The target is an HTH arsR-type domain-containing protein from Candidatus Bathyarchaeota, or possibly one domain of it.

Target sequence: MTLQTSQQKMCFALNNPIRCWIIELLKSNSALSSHDLSNLLHISLGKCHYHLDNLTDLVKQDHENRYFLSKEGLKAFHLLVQT

Starting minibinder sequence: QDAWTEEDERLLRARARAAGSSAAPLGRLLERVVEIWRSRPRLSPQVQLLASAIAARLHYLLQQRARMSAARIRSEARELRRRVERLERRARAQ

All structures and binding effects here are model predictions, and experiments might show something different.

## Trial 1: position 83

Problem: Briefly: p.Arg83Ile in the binder, and predicted binding?

Solution: Impairs it. Arg83, in the binder's helix 4, only grazes target Leu80 and Thr83, yet with isoleucine the complex cannot be placed with confidence. A long, polar side chain may suit this spot, though such light contact hardly explains the loss. The starting design remains the baseline.

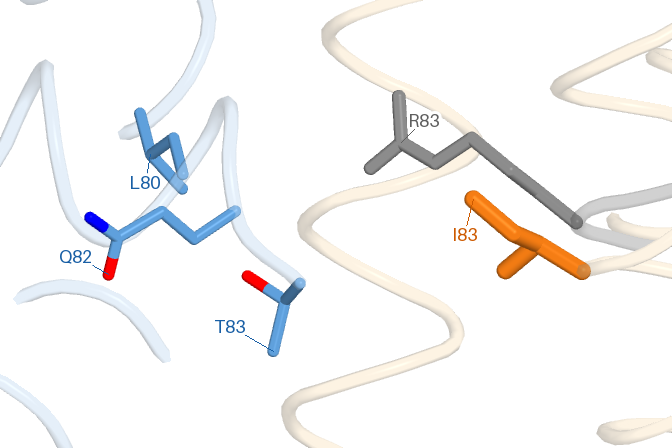
The p.Arg83Ile site near target Leu80, Gln82 and Thr83, with the old side chain gray, the new one orange and target residues blue. Here and below, any dashes link polar atoms that lie close in one sampled model; only those that persist from model to model count as bonds in the text.

## Trial 2: position 63

Problem: May I ask whether p.Gln63Pro is bad news for predicted binding?

Solution: No, neither good nor bad. Gln63, in the binder's helix 3, rests against target Trp21 and hydrogen-bonds to the backbone of target Leu40. Proline makes no lasting contact, so these interactions appear dispensable here. The baseline keeps glutamine.

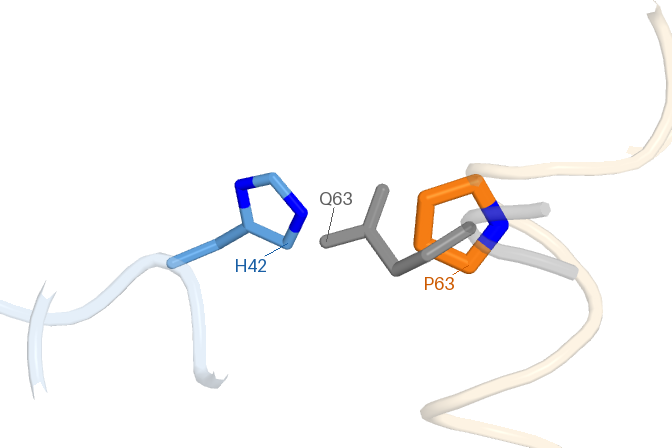
The p.Gln63Pro site near target His42, with the old binder superimposed on the new pose.

## Trial 3: positions 52 and 56

Problem: Say what p.Ser52Ile and p.Ala56Leu together do to the modelled interaction.

Solution: They loosen it. In helix 3, binder Ser52 lies against target Asn16 and Pro17 and hydrogen-bonds to the Asn16 backbone, while binder Ala56 meets target Cys20 and Trp21. With both enlarged, no reliable pose emerges. Crowding is a plausible cause, but neither substitution can be blamed alone. Both are discarded.

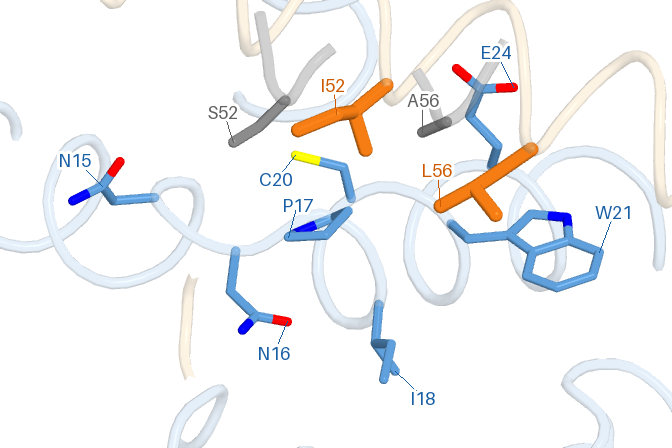
The p.Ser52Ile and p.Ala56Leu sites, with target residues including Asn16, Pro17, Cys20 and Trp21.

## Trial 4: position 56

Problem: Could you tell me whether p.Ala56Gly tends to improve or spoil predicted binding?

Solution: It tends to improve it greatly. Alanine presses on target Cys20 and Trp21, whereas glycine just brushes these, Pro17 and Glu24. Elsewhere, binder Ala3 gains packing and a backbone hydrogen bond with target Tyr50, and binder Trp4 meets target Asn16.

Glycine usually destabilizes helices, but losing the methyl group may let helix 3 settle better against the target. That reading also fits the setback with the leucine-containing pair. This design becomes the baseline.

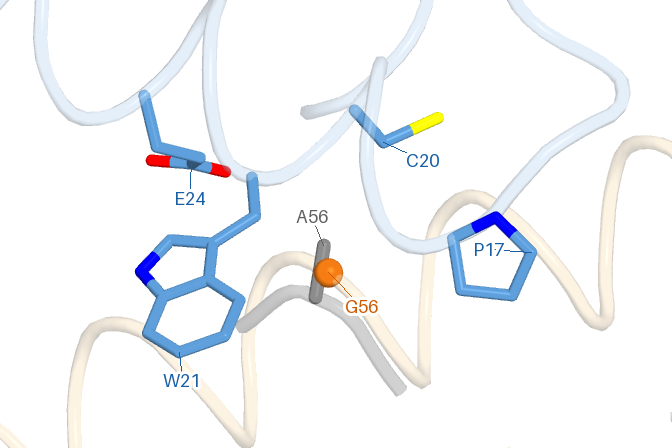
The p.Ala56Gly site facing target Pro17, Cys20, Trp21 and Glu24.

## Trial 5: positions 5 and 15

Problem: Briefly: p.Thr5Asp with p.Arg15Met, and predicted binding?

Solution: Improves it. In the binder's opening loop, Thr5 hydrogen-bonds to target Lys47, and aspartate turns this into a salt bridge. In helix 1, methionine keeps Arg15's packing on target Trp21 but gives up its hydrogen bond to target His42. Binder Trp37 also loses touch with target Asn15.

Charge pairing or a nonpolar neighbor for the tryptophan could each help, and the trial cannot separate them. Both substitutions enter the baseline.

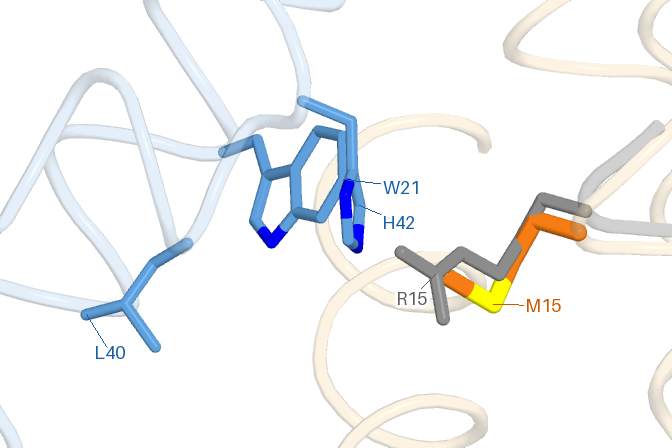
The p.Arg15Met site near target Trp21, Leu40 and His42.

## Trial 6: positions 48 and 60

Problem: May I ask whether p.Gln48Ser with p.Tyr60Phe is bad news for predicted binding?

Solution: No, it makes little difference. Both positions lie in helix 3. Serine preserves Gln48's hydrogen bond to target Asn15. Phenylalanine covers target Glu24, Leu25 and Ser28 as tyrosine does, but has no hydroxyl to bond with Ser28. Binder Ala3 also loses a backbone hydrogen bond to target Asn16. The retained contacts seem sufficient, and the baseline stands.

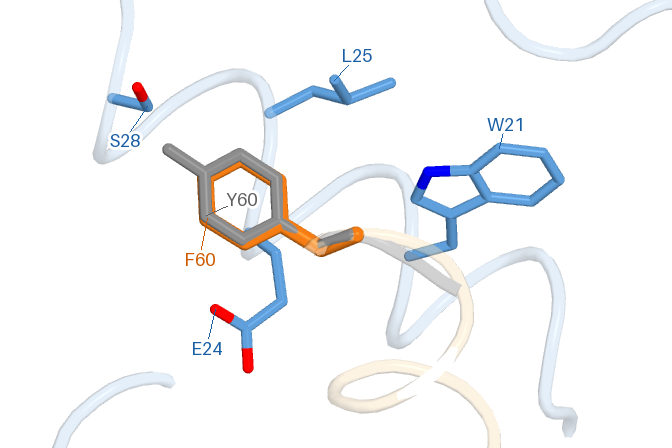
The p.Tyr60Phe site beside target Trp21, Glu24, Leu25 and Ser28.

## Trial 7: position 18

Problem: Say what p.Ala18Ser does to the modelled interaction.

Solution: Nothing notable; it holds. Neither alanine nor serine at this helix 1 position makes consistent contact with the target, so the added hydroxyl presumably has no partner there. Alanine stays.

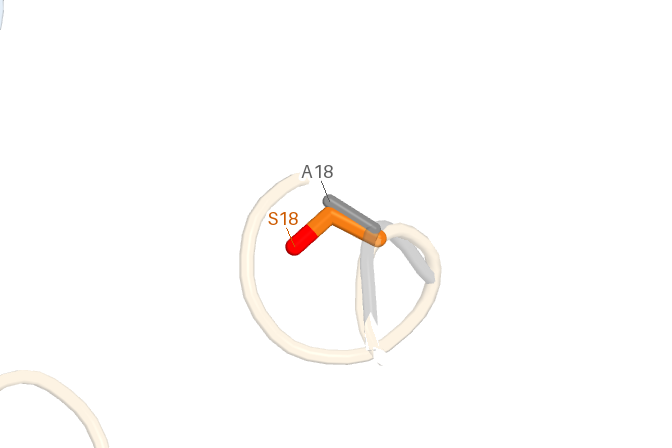
The p.Ala18Ser site, with no target residue near enough to draw.

## Trial 8: position 55

Problem: Could you tell me whether p.Ala55Pro tends to improve or spoil predicted binding?

Solution: It tends to spoil it badly. Both residues touch target Pro17 from helix 3. Binder Leu49 gains contact with target Leu79, and binder Ser52 a hydrogen bond to target Asn15. However, binder Ala3 loses its hold on target Tyr50, and binder Trp4 leaves target Ile18.

Proline lacks the backbone hydrogen needed for helical bonding and may distort the middle of this helix, a part that seems more sensitive than position 63. The substitution is dropped.

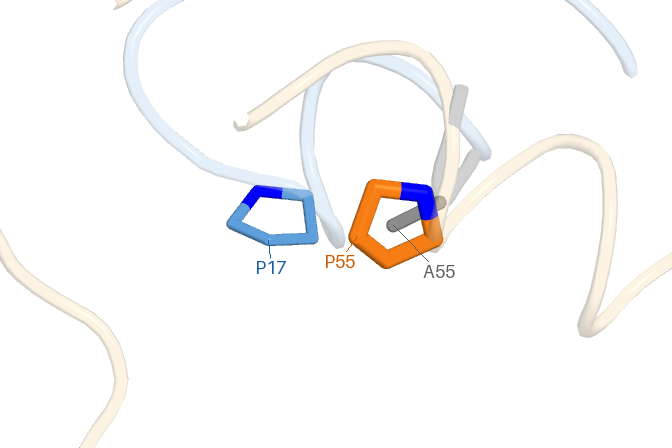
The p.Ala55Pro site against target Pro17.

## Trial 9: position 57

Problem: Briefly: p.Arg57Leu and predicted binding?

Solution: Impairs it severely. Arg57, in the binder's helix 3, forms a salt bridge with target Glu24, while uncharged leucine finds no stable partner. The pose shifts: binder Trp4 picks up target Lys47 and Tyr50, but binder Asp2 and Ala3 lose hydrogen bonds to target Asn16, and Asp2 its salt bridge with target Arg19. The Glu24 pairing probably anchors the binder's orientation. Arginine stays.

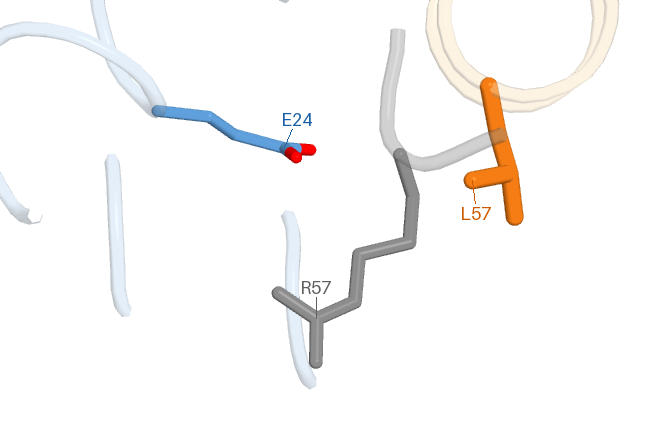
The p.Arg57Leu site near target Glu24.

## Trial 10: position 59

Problem: May I ask whether p.His59Leu is bad news for predicted binding?

Solution: No, it's good news. Both side chains lean on target Trp21 from helix 3, and with leucine present, binder Gln63 gains a hydrogen bond to that tryptophan. Leucine is more hydrophobic and favors helices, so it may make a better partner for the broad indole ring. It joins the baseline.

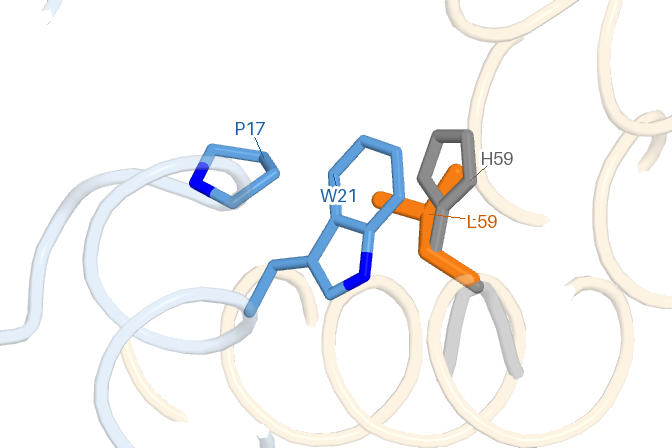
The p.His59Leu site beside target Pro17 and Trp21.

## Trial 11: positions 45 and 86

Problem: Say what p.Pro45Ala and p.Arg86Gln together do to the modelled interaction.

Solution: Nothing notable. Binder Pro45, in helix 3, skims target Asn15, and binder Arg86, in helix 4, hydrogen-bonds to the backbone of target Thr83. Neither replacement keeps a regular contact, suggesting that these interactions contribute little. The baseline is unchanged.

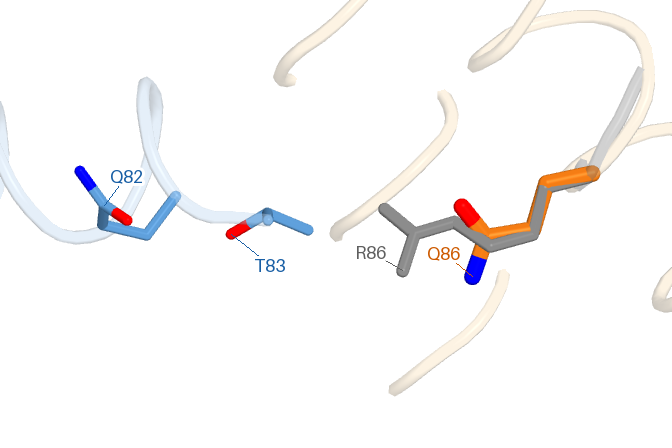
The p.Arg86Gln site near target Gln82 and Thr83.

## Trial 12: position 7

Problem: Could you tell me whether p.Glu7Asp tends to improve or spoil predicted binding?

Solution: It seems to do neither. Glu7, in the binder's helix 1, forms a salt bridge with target Lys47, which the shorter aspartate scarcely reaches. Binder Asp5 also pairs with that lysine in the baseline and may make the bridge redundant. Glutamate is retained.

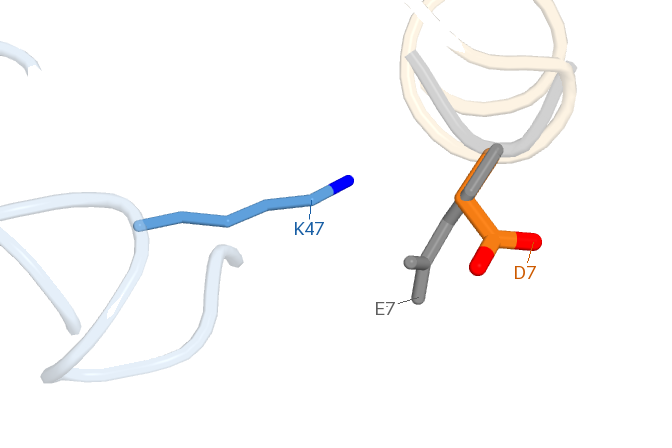
The p.Glu7Asp site near target Lys47.

## Trial 13: positions 52 and 60

Problem: Briefly: p.Ser52Ala with p.Tyr60Phe, and predicted binding?

Solution: No real effect. Alanine keeps serine's packing on target Asn15, Asn16 and Pro17 without the hydrogen bond to the Asn16 backbone. Phenylalanine again keeps tyrosine's packing without the bond to target Ser28. Shape appears to matter more than the hydroxyl at these helix 3 positions. Neither substitution is adopted.

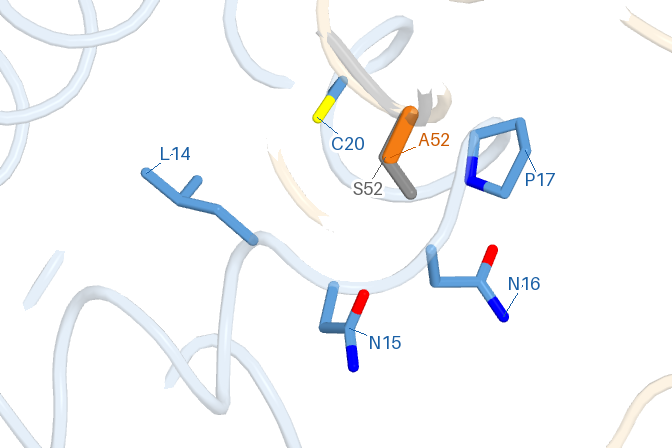
The p.Ser52Ala site among target Leu14, Asn15, Asn16, Pro17 and Cys20.

## Trial 14: position 50

Problem: May I ask whether p.Leu50Gln is bad news for predicted binding?

Solution: No, neither good nor bad. Either side chain on helix 3 touches target Thr83. With glutamine, binder Ala53 also reaches that threonine, while binder Arg86 loses its hydrogen bond to it. The target's terminal residue seems to accept polar and nonpolar neighbors alike. Leucine stays.

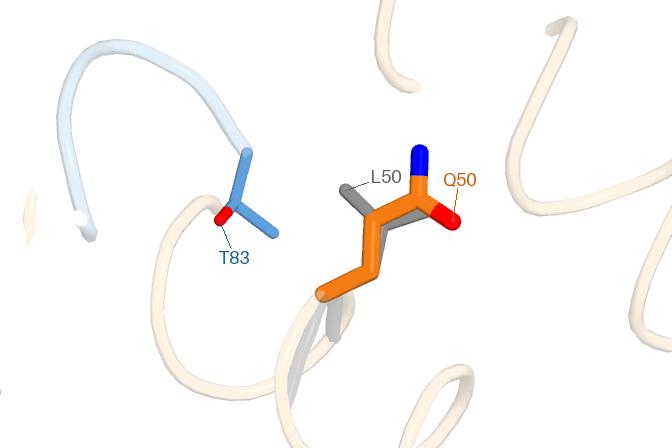
The p.Leu50Gln site next to target Thr83.

## Trial 15: position 7

Problem: Say what p.Glu7Ala does to the modelled interaction.

Solution: Nothing notable; it holds. Alanine removes the charge from this helix 1 position, leaving only faint contact with target Lys47 in place of the salt bridge. As with aspartate, the bridge seems expendable. The baseline keeps glutamate.

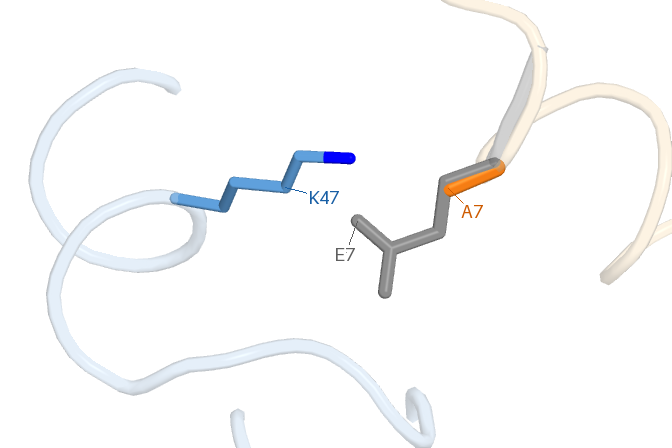
The p.Glu7Ala site near target Lys47.

## Trial 16: position 49

Problem: Could you tell me whether p.Leu49Ile tends to improve or spoil predicted binding?

Solution: It seems to do neither. Binder Leu49, in helix 3, nestles against target Cys11 and Leu14, and its backbone hydrogen-bonds to target Asn15. Isoleucine touches the same residues without that bond, and binder Asp2 gains contact with target Phe12. Either hydrophobic shape apparently fits, and the baseline stands.

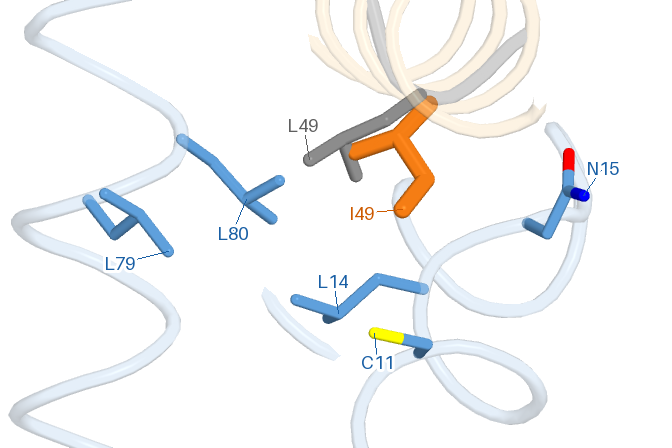
The p.Leu49Ile site among target Cys11, Leu14, Asn15, Leu79 and Leu80.

## The resulting design

The best design carries p.Thr5Asp, p.Arg15Met, p.Ala56Gly and p.His59Leu. It is predicted to bind far better than the starting design, with a confidently modelled interface.

Final sequence: QDAWDEEDERLLRAMARAAGSSAAPLGRLLERVVEIWRSRPRLSPQVQLLASAIAGRLLYLLQQRARMSAARIRSEARELRRRVERLERRARAQ

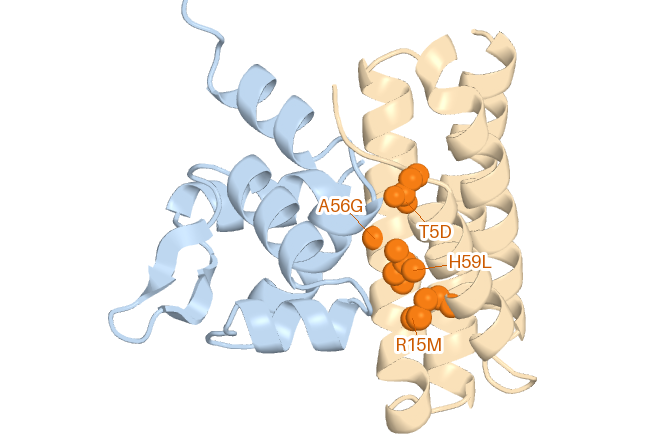
The whole final complex, with the target pale blue, the binder pale orange and side chains that differ from the start as orange spheres.

The predictions favor an interface built on the binder's helix 3, with glycine at 56 facing target Cys20 and Trp21, arginine at 57 pairing with target Glu24, and leucine at 59 against target Trp21. Around this core, they accept leucine or isoleucine at 49, small residues at 52 and 55, and an aromatic ring at 60.

Outside that helix, they favor aspartate at 5, by target Lys47, together with methionine at 15, by target Trp21. Arginine at 83 is worth keeping, since in the final model it hydrogen-bonds to target Leu80 and Thr83. Binder positions 7, 18, 45, 48, 50, 63 and 86 tolerate the replacements tried.

The changes to avoid, on these predictions, are added bulk at 52 and 56 together, proline at 55, and hydrophobic replacements for the arginines at 57 and 83.